A phenylalanine at the end of a largely hydrophobic helix is the landmark of this site on a gammaproteobacterial acyltransferase, the target of a 71-residue minibinder. All structures here are model-generated, and every binding effect is predicted from them rather than measured.

Target: MTAIFPDVPFLMRLRGALYTLFVPKNKCGKNFQVSSNVVIKGVEYLFVGNDVYIGPNCVILLRNSLVLQDEVMIAPNCVIADGNHGLSGGSYRYAKGNNGPIFIGKGSWIAANCVILHTTKIGESTVIGAGSVISGDFKSNSIYVSHKPKKL

Starting binder: SNFGIDKFSPAQVSMFIDEAFKMAQEVKDDGDDPFPEEKMKKVYSLLEEVVENKPQFKDEIESRLKAFLSQ

Co-folded model of the target and the binder:
Amino acid sequence: MTAIFPDVPFLMRLRGALYTLFVPKNKCGKNFQVSSNVVIKGVEYLFVGNDVYIGPNCVILLRNSLVLQDEVMIAPNCVIADGNHGLSGGSYRYAKGNNGPIFIGKGSWIAANCVILHTTKIGESTVIGAGSVISGDFKSNSIYVSHKPKKL
Amino acid sequence: SNFGIDKFSPAQVSMFIDEAFKMAQEVKDDGDDPFPEEKMKKVYSLLEEVVENKPQFKDEIESRLKAFLSQ
């Protein structure tokens, strides 16, 4: 049943509610909507405001903190990762790396196919354009775009 | 919990059961999860709430739970 009609409003709110079972009550607002094929690891590090939407096929990997304020919209195929791997003996596989908080301000829109890395702060009412790979600070009330394709 | 299961249609109950077992599988498959038993207890409590409000689904839930726990 759910594989045929994966993203009707009832199912998206249901998935959101199921994820909030694992989050302390004071860290989750109302009407959290989660589309199909979303993976959230480290859900105990998640803070969700009201009316937050996560689009399909997003992967969220948390070891520190992710704050999604009210009305934040994450478009499809985004990756949010608040940590990485270090190097030990020439290998990254098991080595501990850095982690740092990710904050996305009220009303902001992360467009499709974005990668949001550790230690990122996005202000309110801000757009991160499709295909962006970002870390660091992004001002409120702004629109950031990715590079246009090169004509050959 | 406050899902309002008593008000679900049969189709909505079926969808709820499906999503609950998908969530349980995610917990089981995540080898890095620090609190898998705590999360599983919450899933079990939800399934018990479904059986309490919608007893016609009891046999399905018990069968699926038995299969899930045996893998």

That residue, target Phe22, meets binder Met23, Val27, Lys39 and Lys42. Further along the same helix, binder Phe3, Phe8, Met15 and Phe16 cover a strip that includes target Phe10, Leu11, Leu14 and Leu18. On the flanks, binder Glu19 and Lys39 form salt bridges with target Arg15 and Glu44, respectively. Each mutant is compared with its parent, the best design so far.

Given K39M, the model expects diminished binding. Binder Lys39 rests against target Phe22 while pairing with Glu44. Methionine has a similar reach but no charge, so the missing salt bridge is a plausible cause, though the mutant cannot be placed reliably on the target.

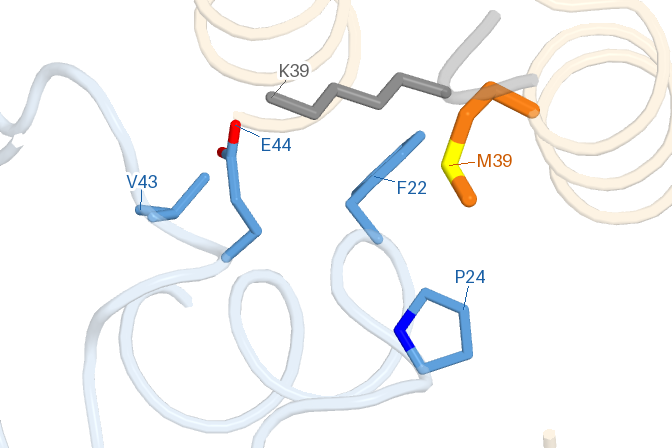
K39M near target Phe22 and Glu44, with the old side chain gray, the new one orange and target residues blue. Here and below, any dashes link polar atoms that lie close in one sampled model; the text goes by what most predictions agree on, which may be fewer bonds.

V43L seems to enhance predicted affinity greatly. Val43, on the binder's second helix, only grazes target Phe22, whereas the longer leucine packs against it. Better coverage of the ring probably outweighs the contact lost between binder Phe3 and target Leu21. This mutant becomes the parent.

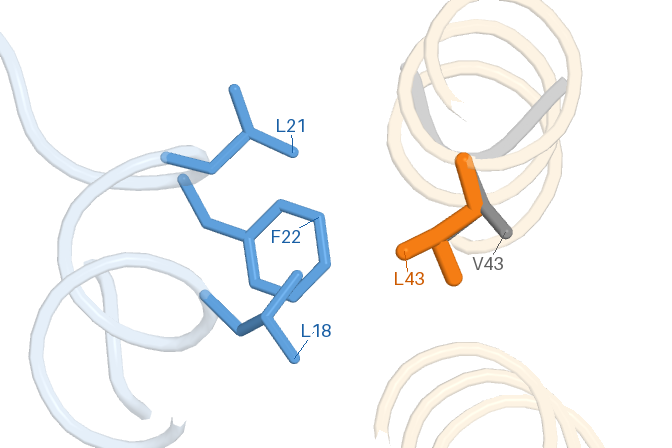
V43L beside target Leu18, Leu21 and Phe22.

L43N/L46I is expected to weaken the complex severely. In the parent, these leucines lie against target Phe22 and Leu21, respectively; the mutant's pose is uncertain. A polar amide would suit this greasy patch poorly, but its effect cannot be separated from that of the isoleucine.

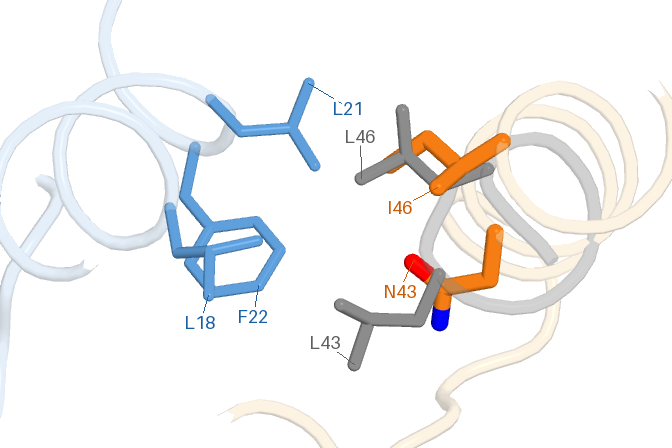
L43N/L46I overlaid on the parent's pose, with target Leu18, Leu21 and Phe22.

F35L leaves the design a much weaker binder in the prediction. Phe35 sits in a binder loop with no consistent hold on the target, and the mutant has no dependable pose. The contacts do not explain the loss, although the ring may support the loop's shape.

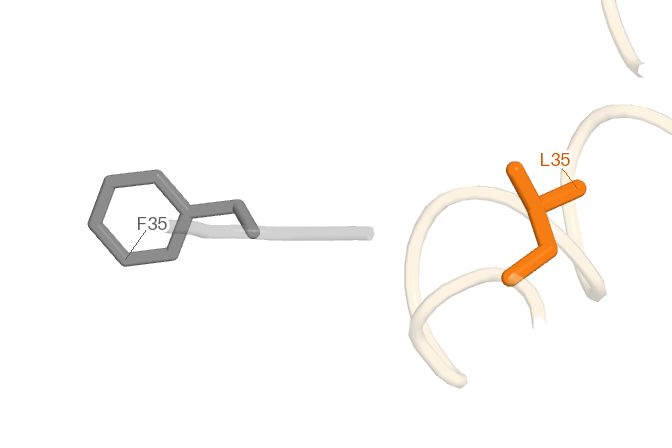
F35L in the binder, overlaid on the parent's pose.

For the F16L mutant, the modelled interface binds better. Both side chains reach from the binder's first helix to target Leu14, while binder Pro34 and Leu46 lose their packing against target Glu44 and Leu21, respectively. Leucine may simply fit more comfortably, but no new contact accounts for the gain. F16L joins V43L in the parent.

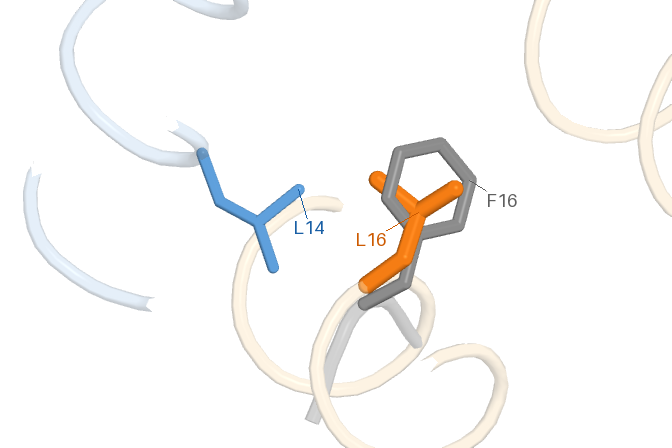
F16L beside target Leu14.

Under F8I, predicted affinity goes down sharply. Binder Phe8 extends from a loop onto target Phe10, and with isoleucine the model settles on no clear arrangement. The shorter, branched side chain probably cannot replace the contact between aromatic rings.

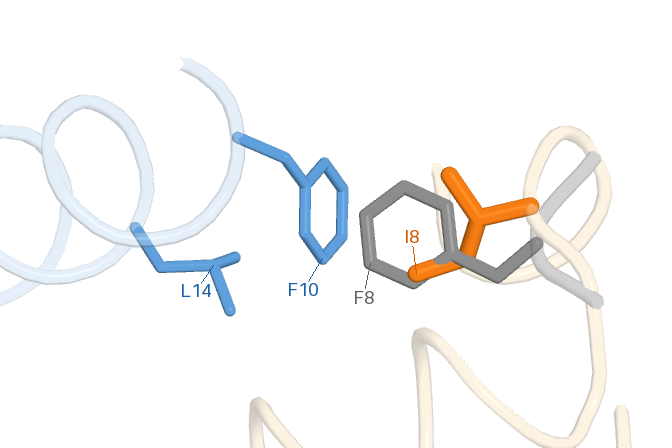
F8I overlaid on the parent's pose, with target Phe10 and Leu14.

Given M23L, the model expects greatly diminished binding. From the binder's first helix, both residues touch target Leu18, Tyr19 and Phe22, so the partners alone offer no explanation. Flexible, unbranched methionine may follow this surface more closely than leucine can.

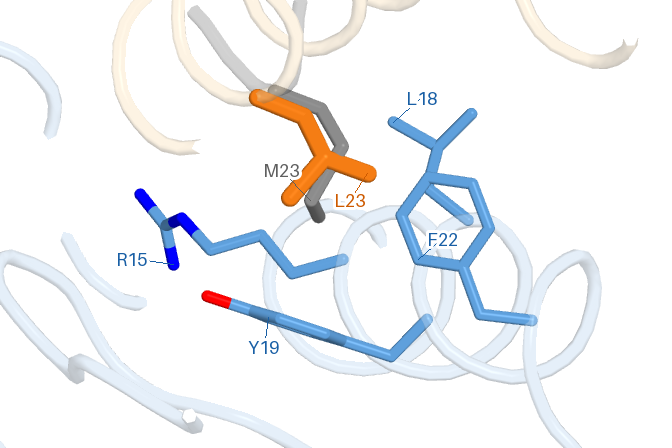
M23L among target Arg15, Leu18, Tyr19 and Phe22.

G31P seems to reduce computed affinity. Neither residue at this binder loop position engages the target steadily. Elsewhere, binder Lys42 leaves target Phe22, while binder Met15 and Pro34 gain contact with target Thr2 and Glu44, respectively. Proline's restricted backbone may reshape the loop and shift the interface.

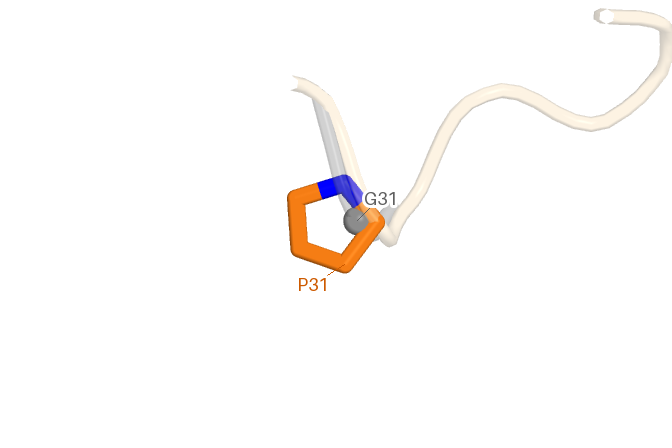
G31P in the binder loop.

E19Q/K39T is expected to weaken the complex substantially. The mutations remove the binder charges that pair with target Arg15 and Glu44, and no trustworthy pose emerges. Lost salt bridges are a likely reason, though each mutation's share is unknown.

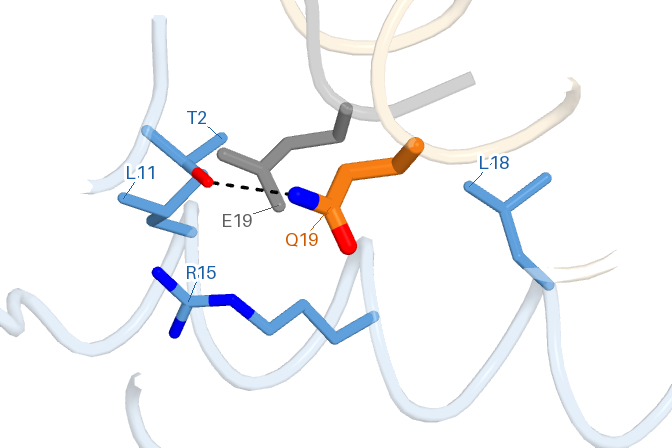
E19Q near target Leu11, Arg15 and Leu18.

F3G makes for a far weaker predicted binder. From the binder's N-terminal loop, Phe3 covers target Leu14, Ala17, Leu18 and, in this parent, Leu21. Glycine keeps no stable contact, presumably leaving that hydrophobic patch exposed.

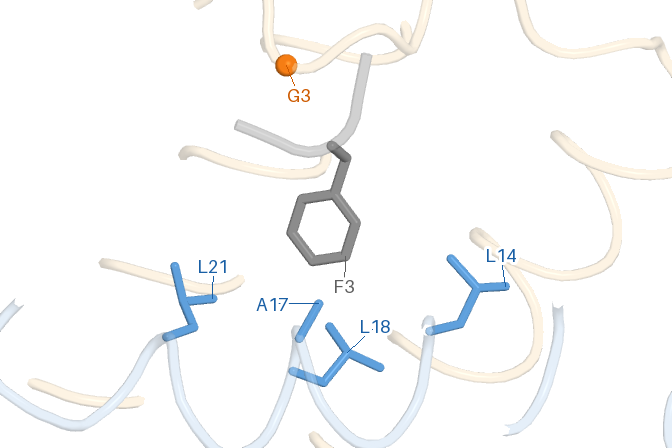
F3G facing target Leu14, Ala17, Leu18 and Leu21.

For the E19L mutant, the modelled interface binds much worse. Glu19, on the binder's first helix, touches target Leu11 and pairs with Arg15. Leucine touches both and adds target Thr2, Leu14 and Leu18, but forfeits the salt bridge. Binder Met15 also loses target Leu11, and binder Glu26 its hydrogen bond to target Tyr19. Broader packing apparently does not repay these losses.

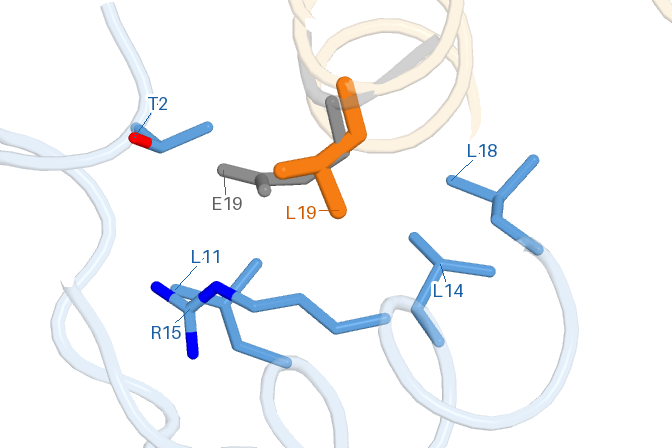
E19L among target Thr2, Leu11, Leu14, Arg15 and Leu18.

Under K39I, computed affinity falls steeply. Isoleucine on the binder's second helix retains target Phe22 and reaches Pro24, but cannot pair with Glu44, and binder Val27 slips off Phe22. As with methionine, hydrophobic bulk seems a poor substitute for the charge.

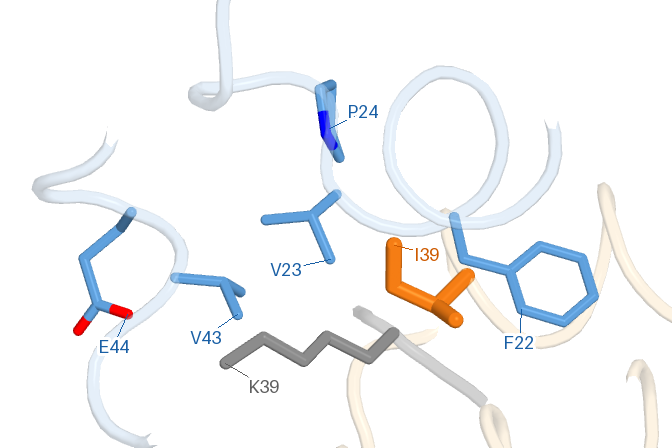
K39I near target Phe22, Pro24 and Glu44.

Given K39Y, the model expects much poorer binding. Tyrosine lies against target Phe22 and Val43, and binder Asp30 gains a salt bridge to target Lys41 and a hydrogen bond to the backbone of target Gly42. These apparently cannot offset losing the bridge to target Glu44 and binder Val27's contact with Phe22.

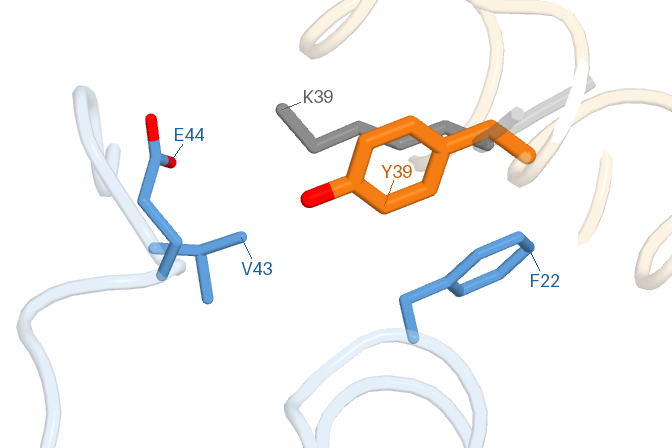
K39Y beside target Phe22, Val43 and Glu44.

D18N seems to leave predicted affinity about intact. Asp18, on the binder's first helix, has no regular target partner. Asparagine just brushes target Phe5, which binder Met15 now also contacts. The charge here appears to matter little, and the mutation is not carried forward.

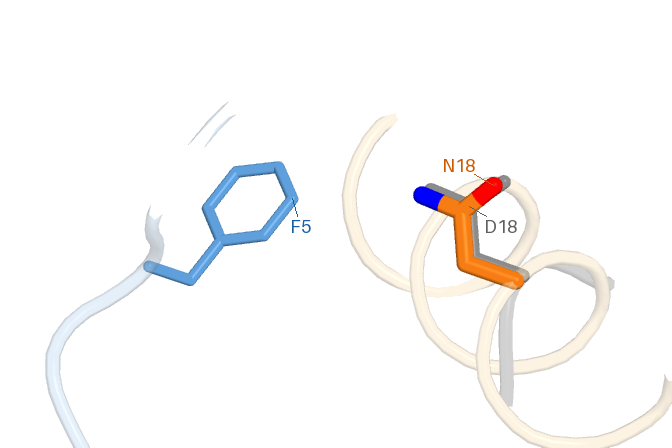
D18N near target Phe5.

E19L/E26V is expected to weaken the complex markedly. Binder Leu19 again trades the salt bridge with target Arg15 for wider packing, and Val26 loses the hydrogen bond to target Tyr19. Binder Phe35 picks up target Glu44, while binder Asp30 releases target Lys41. Since E19L alone is already very costly, valine's contribution is unclear.

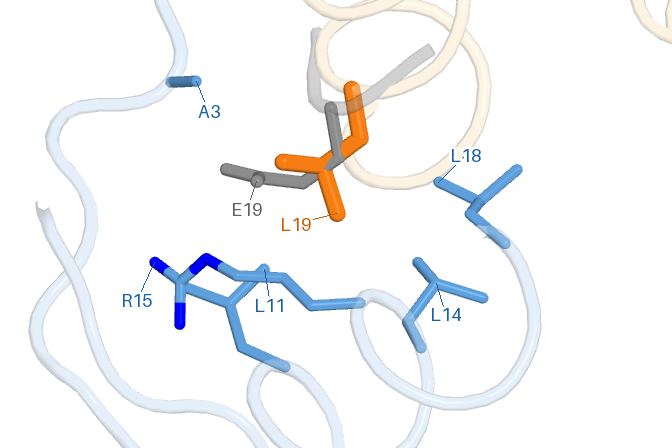
E19L in the double mutant, with target Leu11, Leu14, Arg15 and Leu18.

E26K/P34R leaves the design a stronger binder in the model. Lys26, on the binder's first helix, preserves the hydrogen bond to target Tyr19 and adds one to the backbone of target Val38. In the binder loop, Pro34 only skims target Glu44, whereas Arg34 hydrogen-bonds to target Tyr45. Long donor side chains seem to suit this edge of the site, though neither mutation can be credited alone. Both pass into the parent.

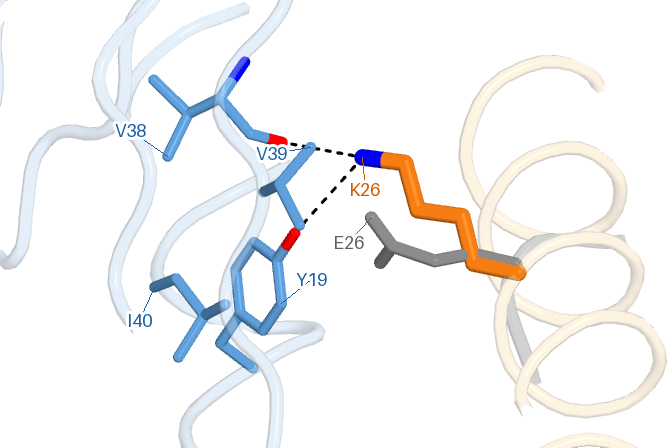
E26K beside target Tyr19 and Val38.

For the K26M mutant, the predicted interface binds far worse. Methionine rests on target Val39 but gives up lysine's hydrogen bonds to target Tyr19 and Val38. Binder Met15 gains target Thr2, and binder Phe8 loses target Leu14. This suggests that position 26 needs a polar tip as well as length.

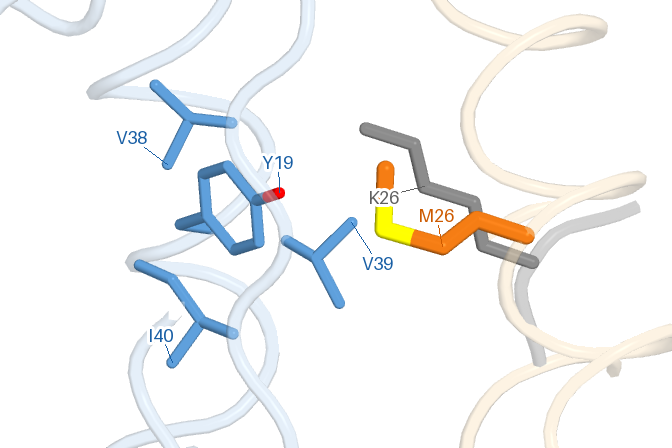
K26M near target Tyr19, Val38 and Val39.

Under K39A, expected affinity drops heavily. Alanine scarcely reaches target Phe22 and cannot bridge to Glu44. Binder Val27 also loses Phe22, and binder Lys26 its bond to target Tyr19, although binder Glu19 gains target Leu14. Small and large replacements alike fare poorly, pointing to lysine's combination of reach and charge.

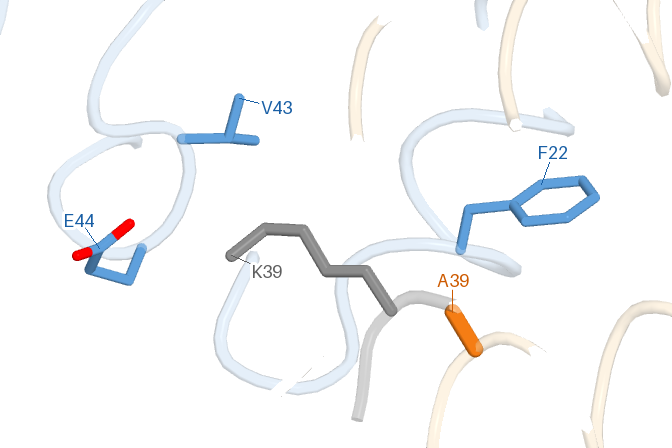
K39A facing target Phe22, Val43 and Glu44.

Given F3I/L46Y, the model expects severely diminished binding. In the parent, Phe3 covers target Leu14, Ala17 and Leu18, while binder Leu46 lightly touches target Leu18 and Leu21. The mutant's placement is unresolved. A cost from losing the Phe3 ring would agree with F3G, but the bulky tyrosine may also contribute.

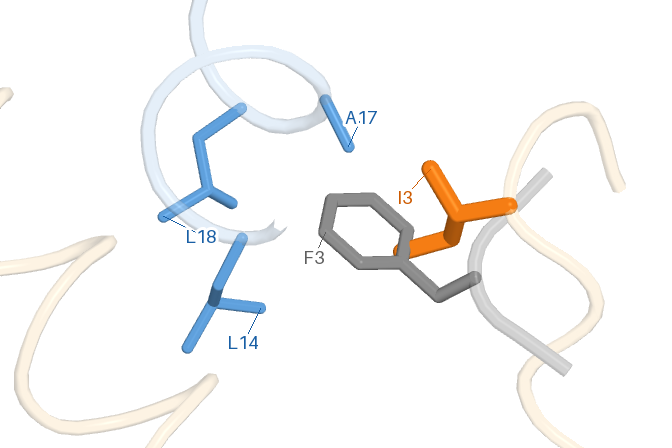
F3I overlaid on the parent's pose, with target Leu14, Ala17 and Leu18.

The best design overall is F16L/E26K/P34R/V43L, which has a confidently modelled interface and is predicted to bind far better than the starting binder.

Final binder: SNFGIDKFSPAQVSMLIDEAFKMAQKVKDDGDDRFPEEKMKKLYSLLEEVVENKPQFKDEIESRLKAFLSQ

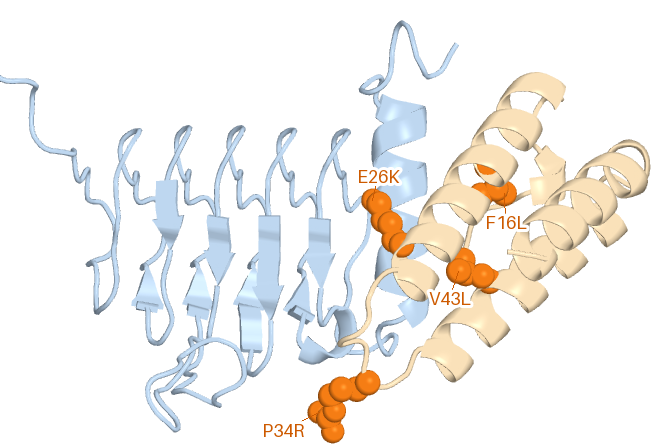
The final complex, with the target pale blue, the binder pale orange and side chains that differ from the start as orange spheres.

Against this target, the predictions favor a closely fitted hydrophobic cover over the helix running from Phe10 to Phe22. On the binder, that means aromatic rings at positions 3 and 8, leucine at 16 against target Leu14, flexible methionine at 23, and leucine at 43 to join Val27 on target Phe22.

Around that core they favor specific polar partners: binder Glu19 for target Arg15, binder Lys39 for target Glu44, and a long hydrogen-bonding residue at 26 for target Tyr19, best seen as Lys26 together with Arg34. They disfavor exchanging the charges at 19, 26 or 39 for hydrophobic side chains, even when new contacts appear. Proline at 31 and leucine at 35 are also best avoided, since the binder loop seems to matter beyond its direct contacts with the target.